The starting design is a 94-residue helical minibinder modelled against the small subunit of exodeoxyribonuclease 7 from Actinomycetota. All structures and binding effects described here are computed predictions, not measurements.

The target sequence is: MTDPDLTFQTATRELEEILRKLDGDDVNIDSLTVDLERASELIEWCRERLETTQHEVERIVTDLDND

The starting binder is: EPNPLDGIFKKAANGEFDKEEIKRVLRRILFTIAAKADFYEVLKKSDDPKKAIEYLDEFKALMAKYQGTDDDKEMDKIEKQIDKLMEKAEKEFN

Predicted starting complex, target first:
């Protein structure tokens, strides 16, 4: 269990915070690397969940349209 | 699909670090995640699968165009088009 409270809302909030850090003047390359690695993790979590949701939507609409 | 940050990591490995490009990439990814999450939830409530398919196809086309944007003005334009489509879908499917 790497992140028990993740939702789309909390994941996008963390991504927004990372984006906000990039607006700062004192962007440190080591801190940026850590932030980008976290962003990659959040993005992969979101993509995996969105793929599941997309499959559900396509299944529902395809099943109903078969008649 | 490749990690959407792969291009940034590749450029950083070559010593090419562009803060404004990184911000643009993250903005694009953020909008994509939020739009997909909202849009799929609306379509799941659909009671008209033929219309839901039409909305899904238009959404996919706009998303493909959005991924190809490379300046803020074009990003703004496509984001507004996607927002309008989502508003129409919400009215259609409650």

The binder's second helix, including K19 through K44, lies along the target's helices and supplies most of the contacts. Its N-terminal loop and first helix meet the target between L36 and R47, while its third helix reaches target E58 through D65. Each variant is made from, and compared with, the best design so far, called the parent.

What happens with K23Y/Y40L/L43Y, all in the second helix?

This variant is predicted to bind worse. In the parent, K23 forms a salt bridge with target D23, Y40 hydrogen-bonds to target Q54, and both Y40 and L43 rest against target V57. The mutations remove the charge and hydroxyl behind those polar contacts, which may matter, but the variant cannot be placed reliably, so its new contacts are unknown.

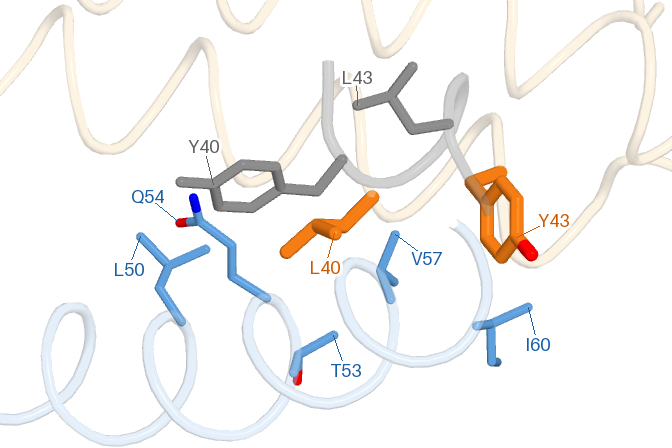
Y40L and L43Y are shown with old side chains in gray, new ones in orange, and target L50, T53, Q54, V57 and I60 in blue. In every panel, a dashed line is a polar contact in that particular model; the description keeps to bonds found in a majority of the models.

What does L26V do on its own?

It is computed to be unfavorable. Binder L26 reaches from the second helix to target L19. The shorter, β-branched valine may span that gap less well and suits a helix less, though there is no dependable model of the complex to confirm this.

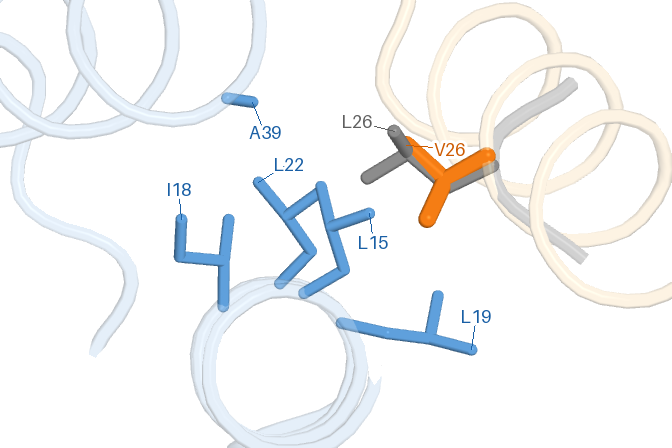
L26V appears beside target L15, I18, L19, L22 and A39.

How does E1S/A34R fare?

It is predicted to bind better and becomes the parent. At the N-terminus, S1 keeps the backbone hydrogen bond to target R47. In the second helix, A34 has no lasting contact, whereas R34 forms a salt bridge with target E16 and leans on target T12, which binder I33 stops touching. The added reach could help, but neither mutation can be credited alone.

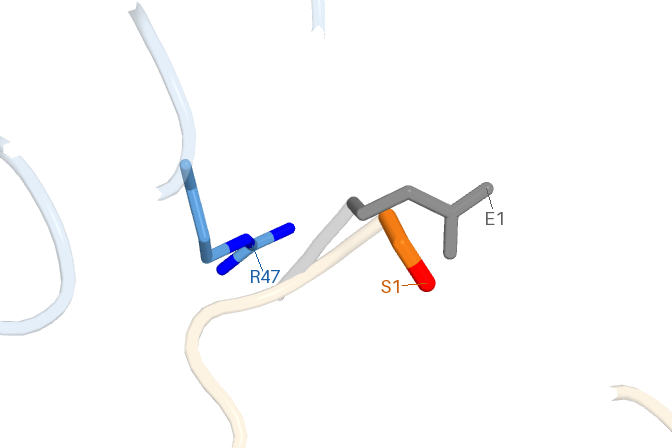
E1S is shown next to target R47.

What about K19S/L30R/I33Y, along the second helix?

The combination is computed to be strongly unfavorable. The parent's K19 hydrogen-bonds to the backbone of target L22 and G24, its L30 covers target T12, L15 and E16, and its I33 meets target C46 and L50. No trustworthy arrangement emerges for the variant. Shortening the lysine, or putting charge and bulk where aliphatic side chains sit, could each contribute.

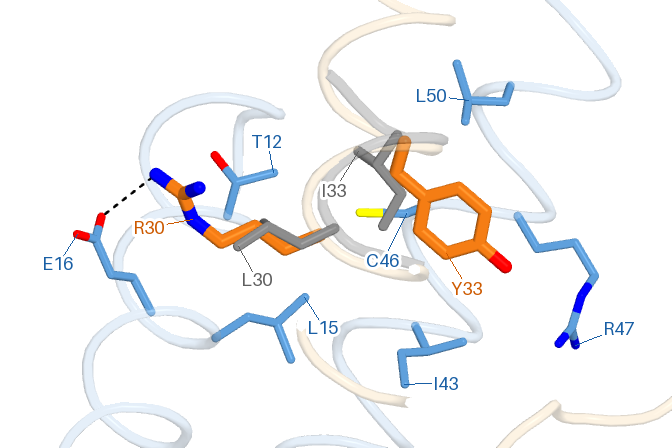
I33Y and L30R are drawn with target T12, L15, E16, I43, C46, R47 and L50.

What comes of the aromatic mutations S1W/L30Y/K60Y?

The variant is predicted to bind worse. W1 lies against target R47, but the backbone hydrogen bonds from binder positions 1 and 2 disappear. Y30 touches target L19 instead of L15, and R34 loses its salt bridge to target E16. In the third helix, Y60 trades a salt bridge with target E58 for hydrogen bonds to target Q54 and E58. Any of these exchanges may carry the cost.

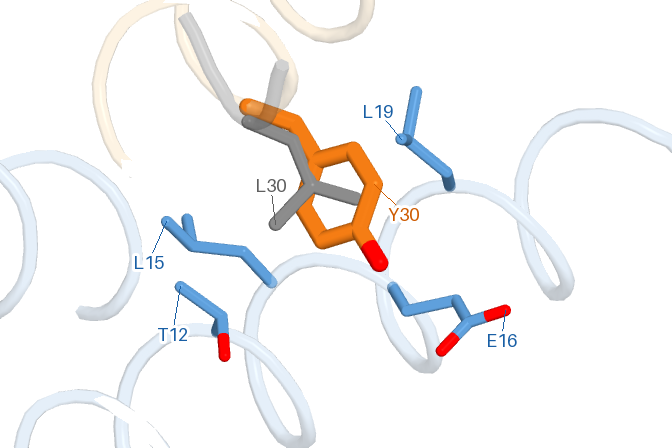
L30Y is seen among target T12, L15, E16 and L19.

Does P2D/A37V change the prediction?

Yes, the pair is computed to be unfavorable. D2, in the N-terminal loop, keeps the backbone hydrogen bond to target R47, and V37, in the second helix, still touches target F8. S1 loses its bond to target R47 while I33 regains target T12. These modest shifts offer no clear explanation.

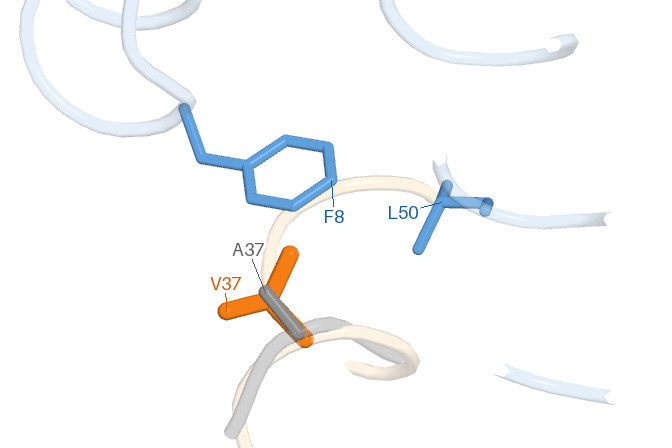
A37V is pictured with target F8 and L50.

What is the effect of P49I, in the third helix?

With this mutation the design is predicted to bind worse. Isoleucine contacts target L64 just as proline does, but Y40 leaves target V57 and S1 loses its backbone bond to target R47. Proline may help set the local backbone shape that positions the neighboring helix.

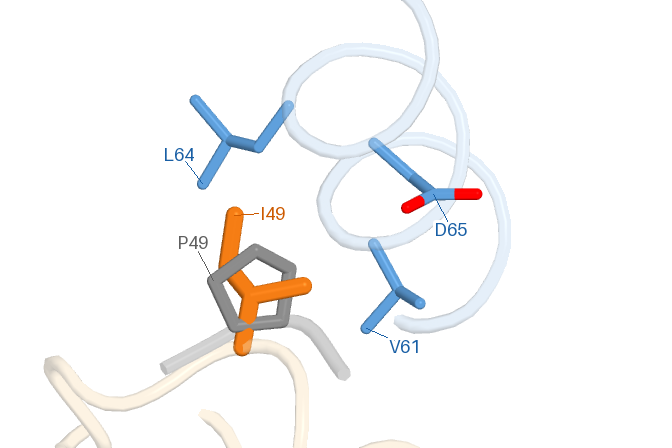
P49I is shown near target V61, L64 and D65.

And L30S by itself?

It is computed to be strongly unfavorable. Leucine sits against target T12, L15 and E16, while serine only grazes them. Since nothing else is mutated, the likely reading is that this spot needs a substantial nonpolar side chain, which a small polar one cannot replace.

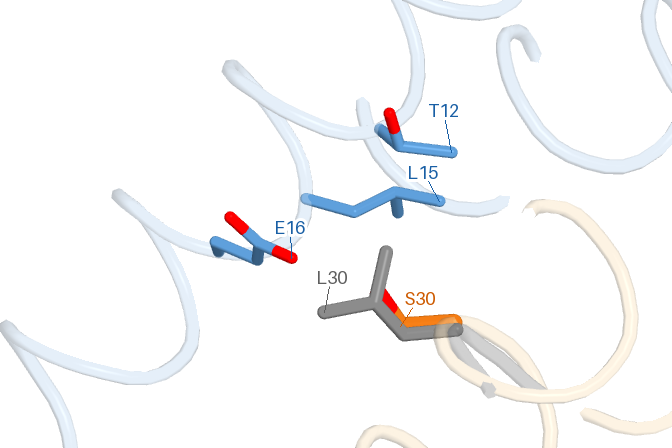
L30S faces target T12, L15 and E16.

What does A12L do in the first helix?

This variant is predicted to bind far better and is the new parent. Alanine makes no steady contact, and leucine just brushes target T33 and L36. Elsewhere, F17 gains target V27, while some contacts lapse, including that of I22 with target L36. The contacts alone do not explain so large a gain; leucine may fill space at the interface edge or steady the binder's helices.

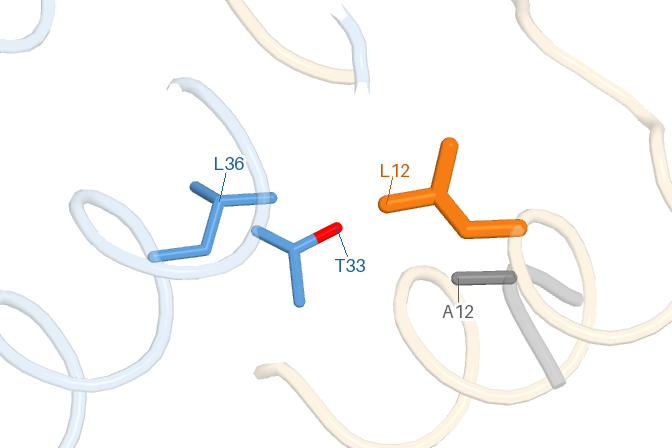
A12L is drawn beside target T33 and L36.

How does L26K/A37Y/L43I compare?

It is predicted to bind far worse. All three second-helix positions keep their neighbors: K26 touches target L19, Y37 target F8, and I43 target V57. K26 even adds a salt bridge with target D23. However, the leucine it replaces lies loosely among target I18, L19, L22, L36 and A39, a nonpolar setting that may disfavor lysine. The much larger ring at position 37 could also contribute.

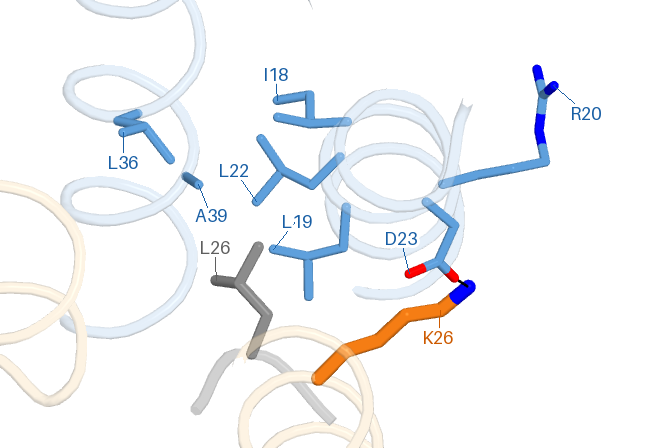
L26K is shown with target I18, L19, R20, L22, D23, L36 and A39.

What about L30I alone?

The mutation is computed to be about neutral, so the parent stays. Isoleucine keeps target L15 and E16 and exchanges target T12 for L19. An aliphatic side chain of the same size apparently does the same job.

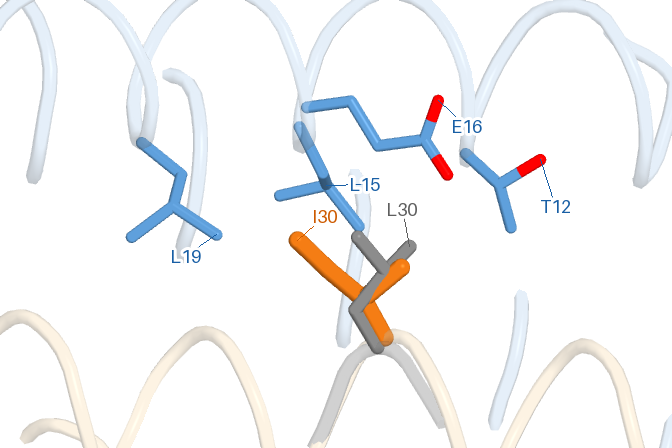
L30I appears with target T12, L15, E16 and L19.

What follows from S1Q/K23L/L30R?

This set is computed to be strongly unfavorable. Q1 preserves a hydrogen bond to target R47. L23 still touches target L19 and L22 but cannot form the salt bridge with target D23. R30 pairs with target E16, yet both it and R34 lose target T12. The new charge pair may be poor compensation for an aliphatic residue at position 30, though the change at 23 could share the blame.

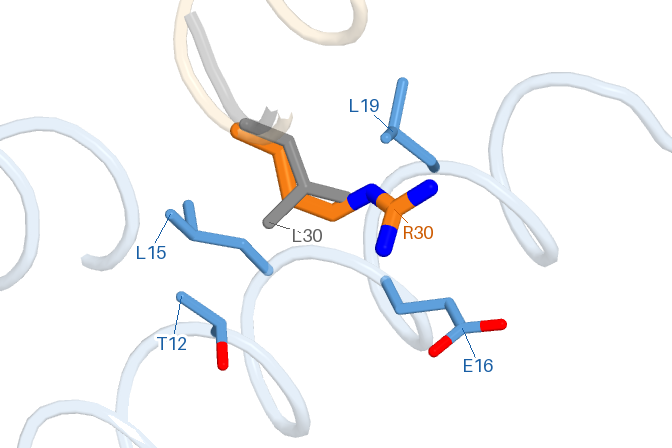
L30R is set against target T12, L15, E16 and L19.

How does I29A/L30I/I53G turn out?

It is predicted to bind better and takes over as the parent. In the second helix, A29 still reaches target I43, and I30 holds target L15 and E16. In the third, G53 nearly gives up the contact with target V61. Meanwhile S1 gains a backbone hydrogen bond to target R47, and N3 and F9 add contacts with target S40. Because L30I alone is neutral, the smaller side chains may let the binder settle differently, but their effects are not separated.

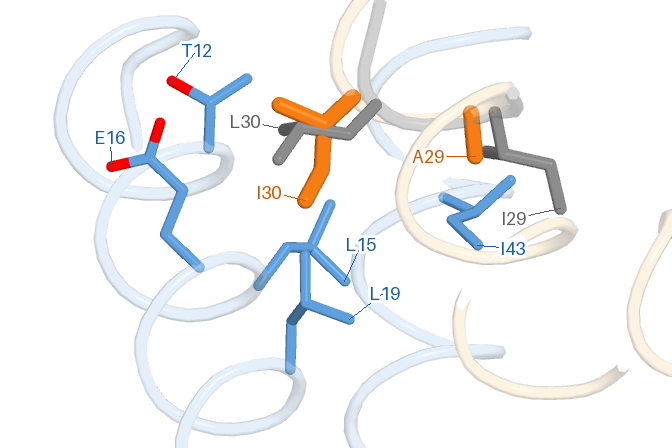
L30I and I29A are shown with target T12, L15, E16, L19 and I43.

Does F9R, in the first helix, make a difference?

Predicted binding is about the same, and the mutation is not kept. Arginine lies along target L36, E37 and S40 as phenylalanine does, and L12 gains contact with target L32 and T33. Arginine's long hydrocarbon stem may stand in for the ring.

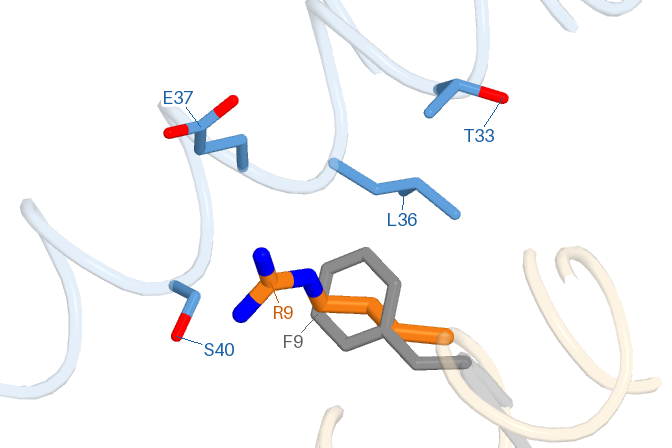
F9R is drawn near target T33, L36, E37 and S40.

And F9L at the same position?

This too is computed to be roughly neutral, leaving the parent unchanged. Leucine retains target L36 and E37 but not S40, while L12 picks up target L32. Position 9 does not seem to need an aromatic ring.

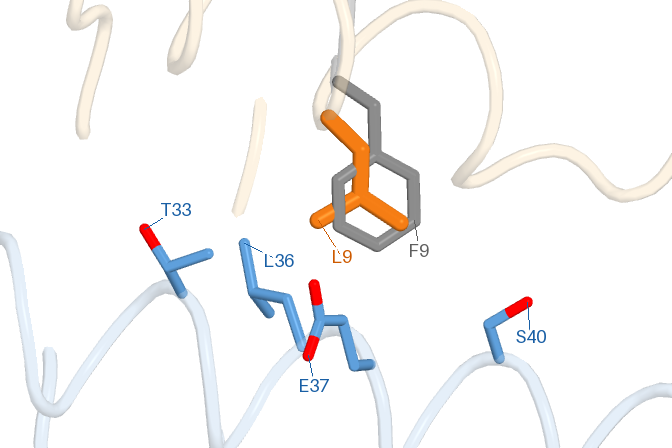
L9 replaces F9 in this view of F9L with target T33, L36, E37 and S40.

What results from L26D/I33V/G53A?

The variant is predicted to bind far worse. D26 stays against target L19 and hydrogen-bonds to its backbone. V33 keeps target T12, C46 and L50 but swaps target I43 for F8, and A53 restores contact with target V61. A carboxylate in the nonpolar surroundings of position 26 is a plausible cause, though it is not tested alone.

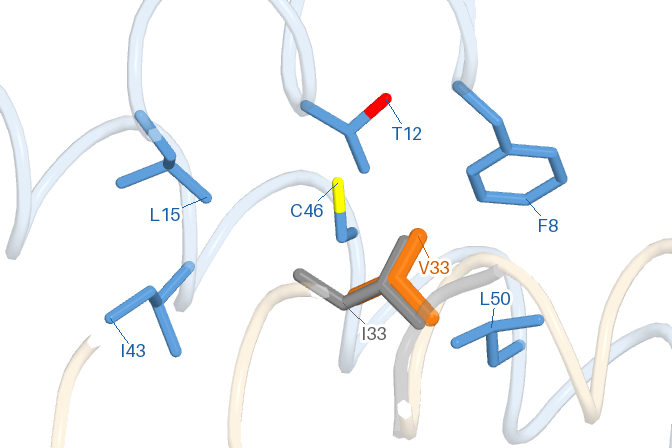
I33V is seen among target F8, T12, L15, I43, C46 and L50.

What does the charge reversal R34E do?

It is computed to make little difference, and the parent keeps R34. Glutamate still touches target T12 but loses the hydrogen bond to it, and puts a like charge near target E16 in place of a salt bridge. That bridge therefore seems to add little here, which cautions against crediting it for the earlier gain from E1S/A34R.

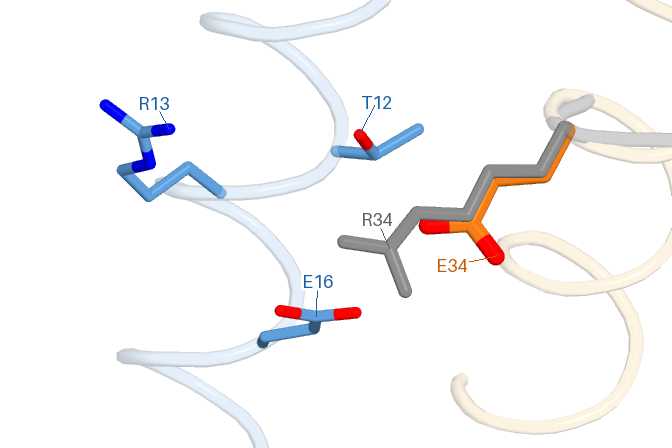
R34E is pictured beside target T12, R13 and E16.

How does K23H/I33Y fare?

The pair is computed to be unfavorable. H23 keeps target L19 and L22 but makes a hydrogen bond to target D23 instead of a salt bridge. Y33 keeps target I43, C46 and L50 and trades target T12 for R47. The lost charge pair, the bulkier ring, or both may be responsible.

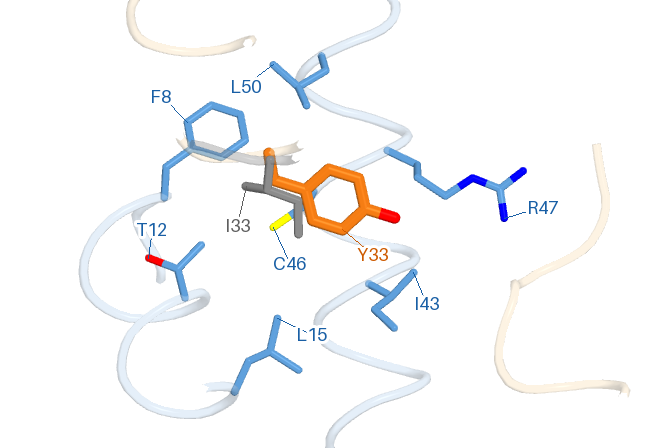
I33Y is shown with target F8, T12, L15, I43, C46, R47 and L50.

Which design comes out best overall?

It carries E1S/A12L/I29A/L30I/A34R/I53G, has a confidently modelled interface, and is predicted to bind far better than the start.

Its sequence is: SPNPLDGIFKKLANGEFDKEEIKRVLRRAIFTIRAKADFYEVLKKSDDPKKAGEYLDEFKALMAKYQGTDDDKEMDKIEKQIDKLMEKAEKEFN

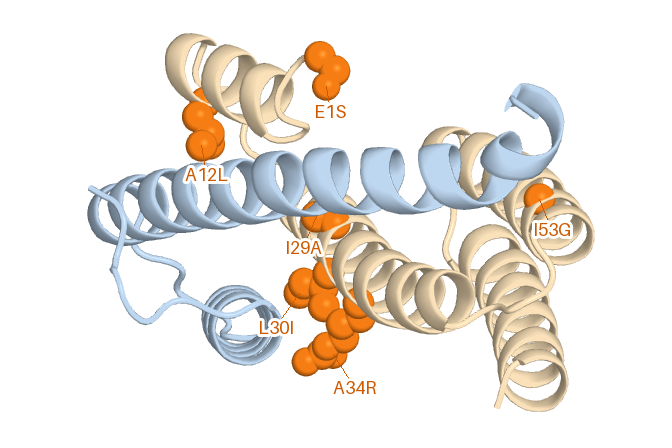
The whole final complex is shown with the target in pale blue, the binder in pale orange, and side chains that differ from the start as orange spheres.

What does this target want from a binder?

The predictions favor a long helix with aliphatic side chains at its center: leucine at binder position 26 against target L19, leucine or isoleucine at 30 against target L15 and E16, and isoleucine at 33 against target I43, C46 and L50. They also favor leucine over alanine at 12, near target T33 and L36, and proline over isoleucine at 49. Around this core, the best design keeps N-terminal hydrogen bonds to target R47, K19 on the target backbone, K23 paired with target D23, and Y40 on target Q54 and V57. Support for these, for I33, and for small residues at 29, 37 and 53 comes only from combined mutations. Binder positions 9 and 34 tolerate the replacements tried.

The predictions argue most directly against serine at 30 and valine at 26. Variants with a charge at either position, or tyrosine at 30 or 33, are also predicted to bind worse, always alongside other mutations. Where such a charge gains a salt bridge, that is not enough to rescue the design.